The target was the signal transduction histidine kinase dimerisation/phosphoacceptor domain-containing protein from Planctomycetaceae.

Target sequence: MNHEQDSTPSCAEDRRKQLRQLQHDIKTHLGIITMGLHALEGARNEPETFDEIIKMINTSGAEPLKEIVSEILKIACSD

Starting nanobody, numbered sequentially along the chain: QVQLQESGGGLVQAGGSLRLSCAASGNTDGVDNMGWYRQAPGKEREFVAAIIIGDSTYYADSVKGRFTISRDNAKNTVYLQMNSLKPEDTAVYYCASDAEDYWGQGTQVTVSS

Backbone model:
Amino acid sequence: MNHEQDSTPSCAEDRRKQLRQLQHDIKTHLGIITMGLHALEGARNEPETFDEIIKMINTSGAEPLKEIVSEILKIACSD
Amino acid sequence: QVQLQESGGGLVQAGGSLRLSCAASGNTDGVDNMGWYRQAPGKEREFVAAIIIGDSTYYADSVKGRFTISRDNAKNTVYLQMNSLKPEDTAVYYCASDAEDYWGQGTQVTVSS
């Protein structure tokens, strides 16, 4: 539990809430990548399945994750 | 913490059906993305099916058209409906959650000819 003794709601509070949401989203999309990598180990000899899992890793894992990283850089708070 | 509880395995005749369940308890983050895997004797563990956030589904070629993954978010449970079972589907089936590297203990499915 965070200690919230700062006297005023602030940009730092908004930033922390935003970062927690981004953290959750990172875990979700990173999880898709790790699940996909496990699935690839079992699909070595099934090329249609292999290609479908590669697509899942890219479109549902890596691409959204790259976008989230860019959003972290846009968190606009001056300290 | 997340616990995964598998059920529904057993012995079935070829051509029969089974429905596997994977109930997640604790932190629901572990049910955003869920997968089923299986390992037959003498073979590597292989991917069977996945359901990811937004409810898109993915299947191994060997099970397409016969197996269906689905989930009930109110029960935090993911299902694998297995129809038209064949002896080559005999394996220990594992449920896995994406975010925590959690795996169930596995449930044995044995399909006799």

All structures and binding effects described here were predicted by computation, not measured in a laboratory.

## Round 1: D101E

The D101E variant was predicted to keep about the affinity of the starting design, which remained the incumbent, or best design so far. The binder's D101, in CDR3, had no stable contact with the target, and neither did E101. The mutation preserved the negative charge and added a methylene group, apparently too little extra reach to find a partner.

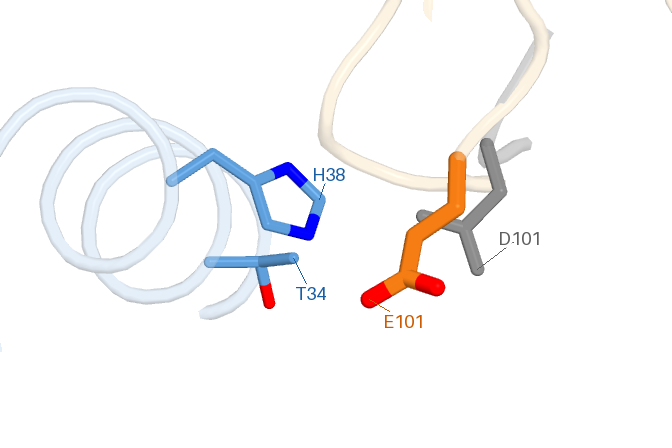
D101E, with the old side chain in gray, the new one in orange and target residues T34 and H38 in blue. Here and below, any dashes link polar atoms that lie close in one sampled model; the text follows the consensus of the predictions, so the two can differ.

## Round 2: I52D

When I52D was applied, predicted binding weakened sharply, and the mutation was discarded. The binder's I52, in CDR2, had rested against the target's I32, pairing hydrocarbon with hydrocarbon. With aspartate in its place, no bound arrangement could be modelled reliably. A carboxylate is costly to strip of water, and a nonpolar neighbour offers nothing in return, which probably accounted for the loss.

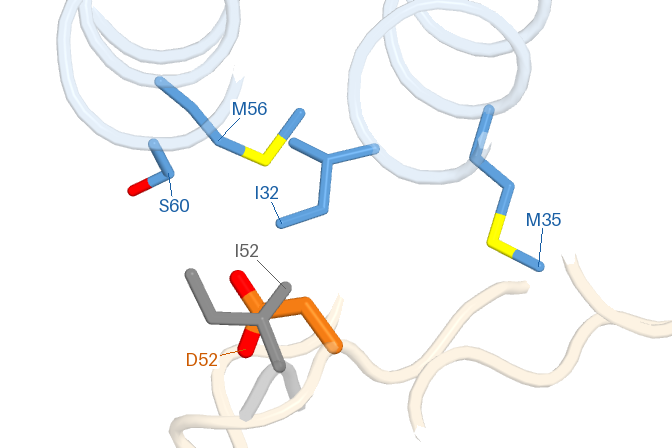
I52D, shown with target residues I32, M35, M56 and S60.

## Round 3: D29Y and I53L

The binder was modified through D29Y and I53L together, and its predicted affinity held roughly steady. In CDR1, D29 had only grazed the target's H24, whereas the larger Y29 lay against it. In CDR2, L53 leaned on the target's T28 as I53 had, a conservative exchange between isomers. The fuller contact with H24 brought no net benefit in this pairing, and neither mutation was kept.

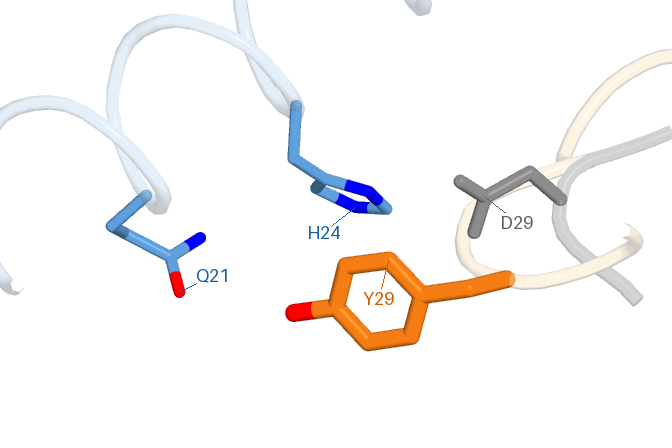
D29Y, shown with target residues Q21 and H24.

## Round 4: Y58L

The Y58L variant was expected to retain about the incumbent's affinity. The binder's Y58, in CDR2, had lain against the target's E52 and M56. Leucine stayed in touch with M56 but exchanged E52 for A39. An aliphatic side chain suits methionine and alanine, so the new contact may have compensated for the missing ring. The incumbent kept its tyrosine.

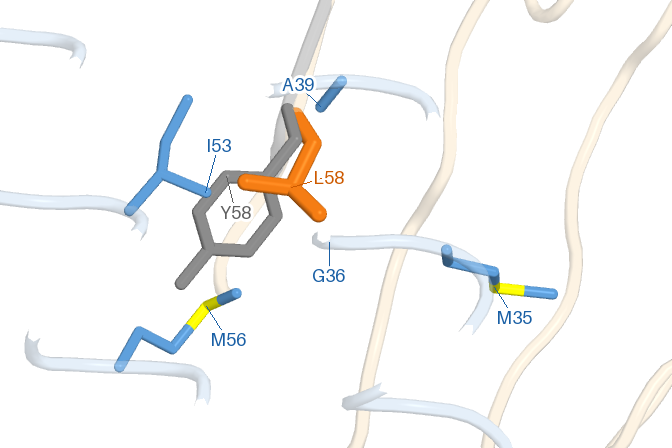
Y58L, with the old binder laid onto the new pose and target residues including A39, I53 and M56.

## Round 5: Y59T

With Y59T applied, modelled binding persisted essentially unchanged. The binder's Y59, also in CDR2, merely brushed the target's T49 and E52, and the much smaller threonine did the same. The aromatic ring therefore seemed to contribute little to recognition. The mutation was not adopted.

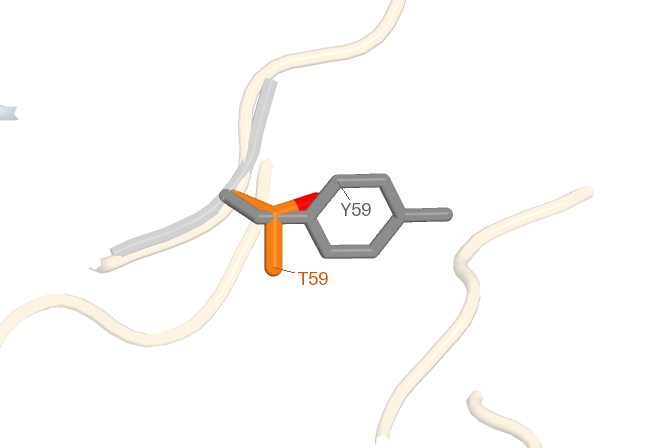
Y59T, with no target residue near enough to be drawn.

## Round 6: M34V

The binder was altered through M34V, and its predicted affinity rose. At this CDR1 position, methionine and valine alike made only glancing contact with the target's M35, so direct contact did not explain the gain. Elsewhere, the binder's framework residue F47 came to rest against the target's T49.

Position 34 usually points into a nanobody's core, and a β-branched valine there might have subtly adjusted the binding face. The variant became the incumbent.

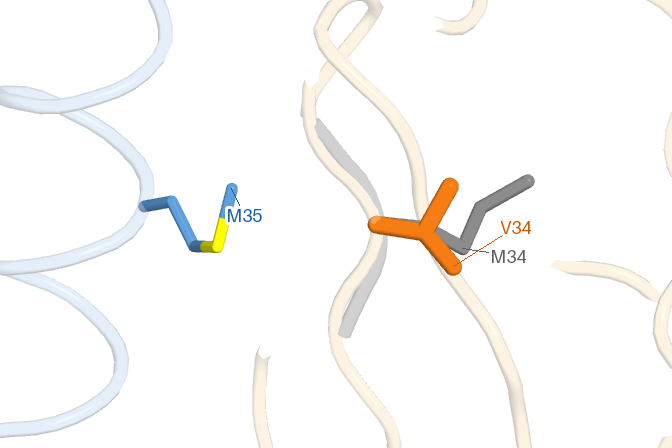
M34V, shown with the target's M35.

## Round 7: I53W

The I53W variant was predicted to lose affinity relative to the new incumbent. The binder's I53 had sat against the target's T28, and tryptophan kept that contact while extending to H29. Touching more of the target evidently did not suffice. Since leucine had been tolerated here alongside D29Y, the site plausibly suited a medium aliphatic group better than a broad, rigid indole. I53 was retained.

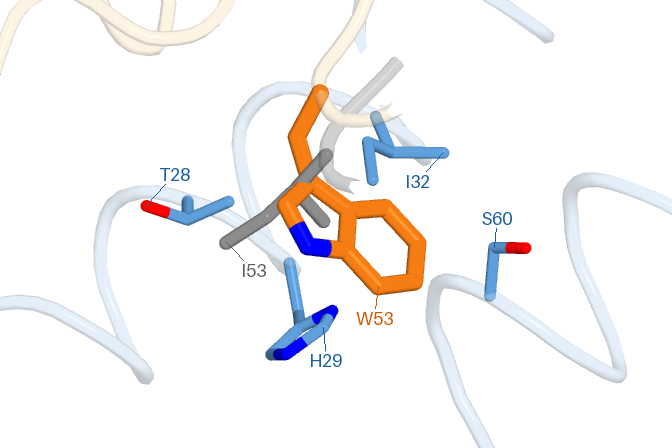
I53W, shown with target residues T28, H29, I32 and S60.

## Round 8: V31I and D32Y

When V31I and D32Y were applied together in CDR1, computed binding weakened. Neither valine nor isoleucine at binder position 31 engaged the target consistently. The binder's D32, however, had formed hydrogen bonds with the target's H24 and T28, and Y32 lay against these residues without bonding to them.

An unfavorable approach between the binder's E46 and the target's E46 also disappeared, without rescuing the variant. The lost hydrogen bonds were the likelier cause, although the paired mutations could not be separated. Both were dropped.

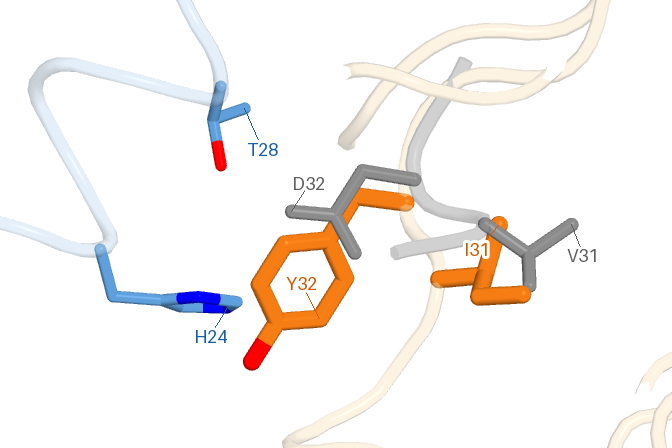
D32Y and V31I, shown with target residues H24 and T28.

## Round 9: Y58I

The binder was changed through Y58I, and its predicted affinity stayed about level. Isoleucine preserved the tyrosine's contact with the target's M56 and added the target's I53, but the pose shifted. The binder's F47 moved from the target's T49 toward H38, and its D61 met the target's G42 and A43. The binder's Y37 lost a hydrogen bond to the backbone of the target's M35, while the two chains' E46 residues moved apart.

Gains and losses appeared to cancel. As with leucine, a nonpolar replacement was tolerated without advantage, and the incumbent stood.

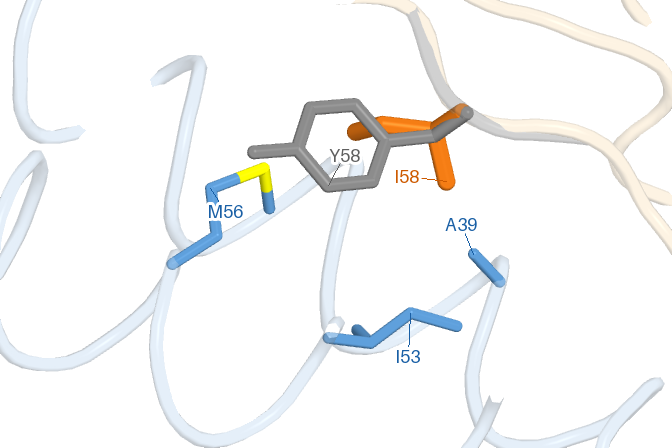
Y58I, with the old binder laid onto the new pose and target residues A39, I53 and M56.

## Round 10: I52N

The I52N variant was predicted to lose a great deal of affinity and was set aside. In the incumbent, the binder's I52 nestled against the target's I32 and M56, whereas asparagine left the complex without a dependable pose. Asparagine resembles aspartate in shape but is neutral, so charge alone could not explain both results. The common fault was more likely a polar group placed against a hydrophobic patch.

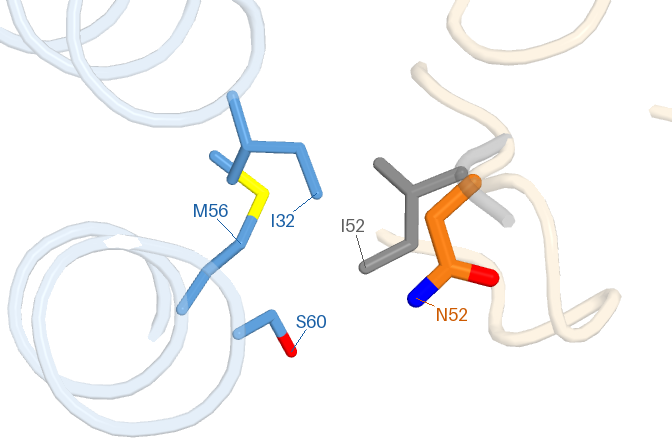
I52N, with the variant laid onto the earlier design's pose and target residues I32, M56 and S60.

## Round 11: D32Y and V34M

Once D32Y and V34M were introduced, the modelled interaction weakened. The binder's Y32 touched the target's T28 but lacked the aspartate's hydrogen bonds to H24 and T28. The restored M34 skimmed the target's M35 as valine had, and the contact between the binder's F47 and the target's T49, gained in round 6, was lost.

Either mutation could have contributed, since one removed polar bonds and the other undid an earlier improvement. Neither was carried forward.

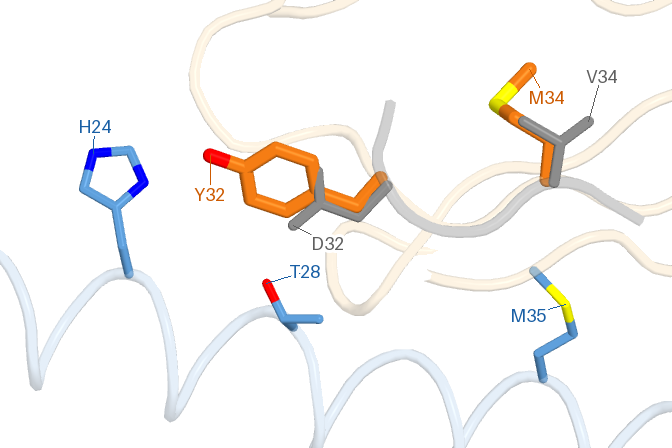
D32Y and V34M, shown with target residues H24, T28 and M35.

## Round 12: D32L

The binder was modified through D32L alone, and its predicted affinity fell. Leucine remained against the target's T28, but its side chain could not hydrogen bond with that residue or with H24. This round isolated position 32, and because leucine is branched much like aspartate, it pointed to the missing carboxylate more than to shape. The incumbent kept D32.

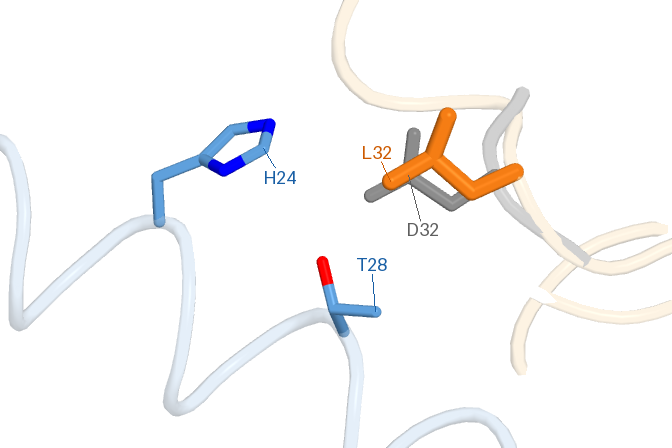
D32L, shown with target residues H24 and T28.

## Round 13: Y59L and E100D

The variant carrying Y59L and E100D was expected to bind about as well as the incumbent. In CDR3, the binder's E100 had only skirted the target's T34 and H38, while the shorter D100 settled against H38 and hydrogen bonded to it. Meanwhile, the incumbent's backbone hydrogen bond from Y59 to the target's T49 gave way to faint contact between L59 and the target's T49 and E52.

The changes may have offset each other, or each may have mattered little. Neither was kept.

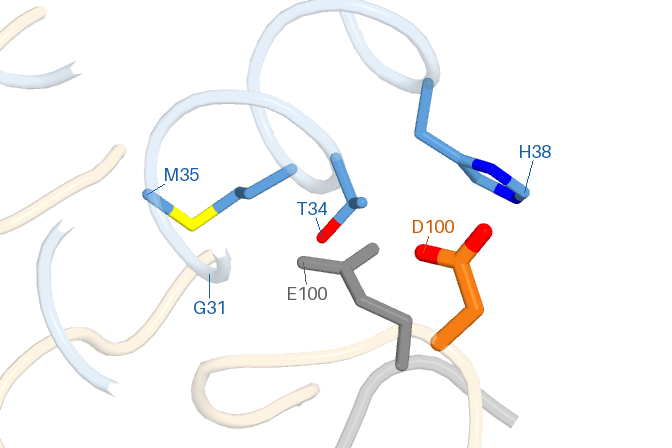
E100D, shown with target residues G31, T34, M35 and H38.

## Round 14: I52V

When I52V was applied, predicted binding strengthened, and the variant became the incumbent. Valine maintained the contact with the target's I32 but no longer reached M56. Nearby, the binder's Y58 gained contact with the target's K55 and a hydrogen bond to S60, and the backbone of its Y59 bonded to the target's E52. In exchange, the binder's N33 and Y37 lost interactions with the target's M35, and its F47 left the target's T49.

Unlike aspartate and asparagine, valine preserved the site's hydrophobic character. Being a carbon smaller than isoleucine, it may have let CDR2 seat more favorably.

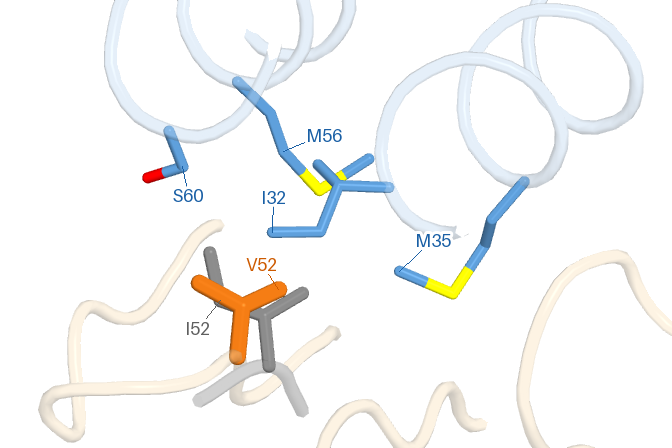
I52V, shown with target residues I32, M35, M56 and S60.

## Round 15: A50I

The binder was altered through A50I, and its computed affinity declined. In CDR2, A50 had lightly touched the target's M35 and M56, and isoleucine pressed against both. The binder's N33 regained the target's M35, while its F47 and D61 made new interactions with the target's T49. However, the binder's Y58 lost the target's K55, its Y59 lost the backbone bond to E52, and its A60 parted from T49.

Although isoleucine matched the methionines chemically, its bulk seemed to undo part of the seating achieved in the previous round. A50 stayed.

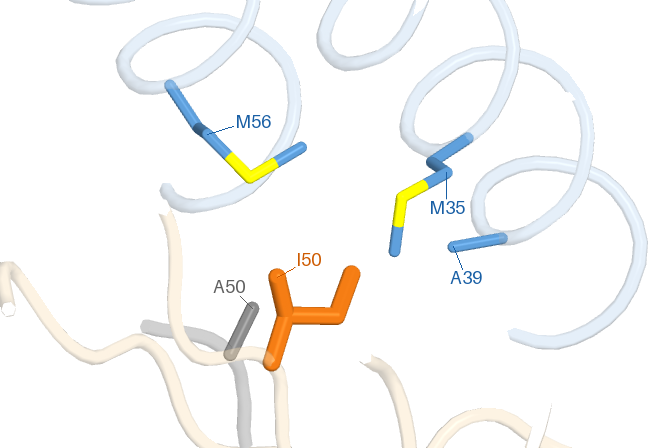
A50I, shown with target residues M35, A39 and M56.

## Round 16: D32E and G35Y

The variant combining D32E and G35Y, both in CDR1, was predicted to gain affinity and became the incumbent. The binder's E32 kept a hydrogen bond to the target's H24 but relinquished T28. The binder's G35 had scarcely reached the target's M35, whereas Y35 lay against both M35 and M56. The binder's framework residue Y37 also gained contact with the target's M35.

Aromatic rings pair well with flexible, polarizable methionine side chains, and glutamate preserved the carboxylate that tyrosine and leucine had lacked at position 32. Neither mutation was tested alone, so the credit belonged to the pair.

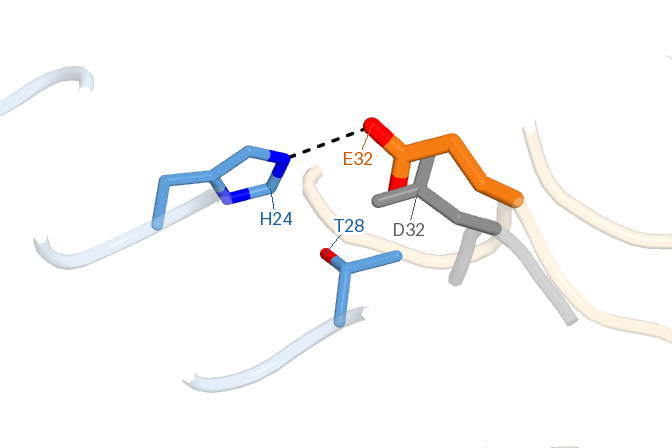
D32E, shown with target residues H24 and T28.

## Round 17: Y58E

When Y58E was applied, modelled binding weakened severely, and the incumbent was retained. The binder's Y58 had by then spread across the target's E52, K55, M56 and S60, hydrogen bonding to the last. In the variant, the binder adopted a different pose, with E58 against the target's M35 and A39.

Leucine and isoleucine, tolerated in earlier incumbents, had both preserved contact with the target's M56. Glutamate probably suited that nonpolar surface poorly and may also have been repelled by the target's E52.

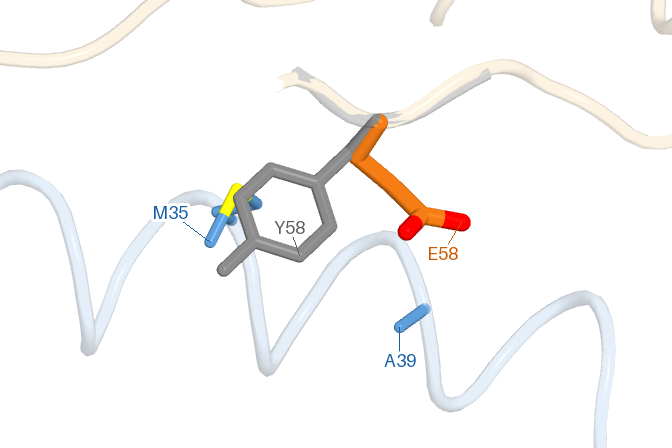
Y58E, with the old binder laid onto the new pose and target residues M35 and A39.

## The final design and the target's preferences

The best design was the incumbent from round 16, carrying D32E, M34V, G35Y and I52V. It was predicted to bind far better than the starting nanobody, with a confidently modelled interface.

Final sequence: QVQLQESGGGLVQAGGSLRLSCAASGNTDGVENVYWYRQAPGKEREFVAAIVIGDSTYYADSVKGRFTISRDNAKNTVYLQMNSLKPEDTAVYYCASDAEDYWGQGTQVTVSS

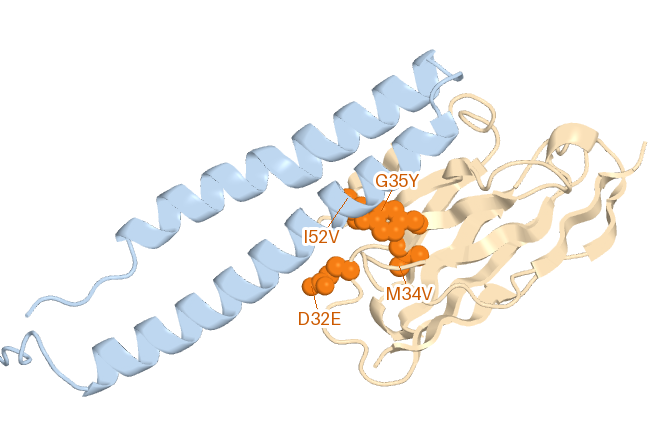
The final complex, with the target in pale blue, the binder in pale orange and the side chains that differ from the start as orange spheres.

The predictions favored hydrophobic coverage of the target's helical residues I32, M35, A39, I53 and M56. On the binder, this meant valine at 52 against the target's I32 and tyrosines at 35 and 58 against M56, with Y35 also covering M35. The framework residues Y37 and F47 flanked the target's A39. Leucine or isoleucine could replace Y58 in earlier designs, without predicted gain. Valine was preferred at binder position 34, apparently for indirect reasons.

Around this patch, the models favored a carboxylate at binder position 32 for the target's H24, and a medium aliphatic side chain at 53 for T28. Untested but present in both the first and final designs were the binder's N33, bonded to the backbone of the target's T28, and its K64, in a salt bridge with the target's E52. Mutations tried at binder positions 29, 59, 100 and 101 made little net difference.

The predictions disfavored polar residues at binder position 52 and glutamate at 58 most strongly, followed by leucine or tyrosine at 32, isoleucine at 50 and tryptophan at 53. Added bulk appeared in an improved design where it replaced a glycine facing the methionines, but elsewhere more contact was no assurance of higher predicted affinity.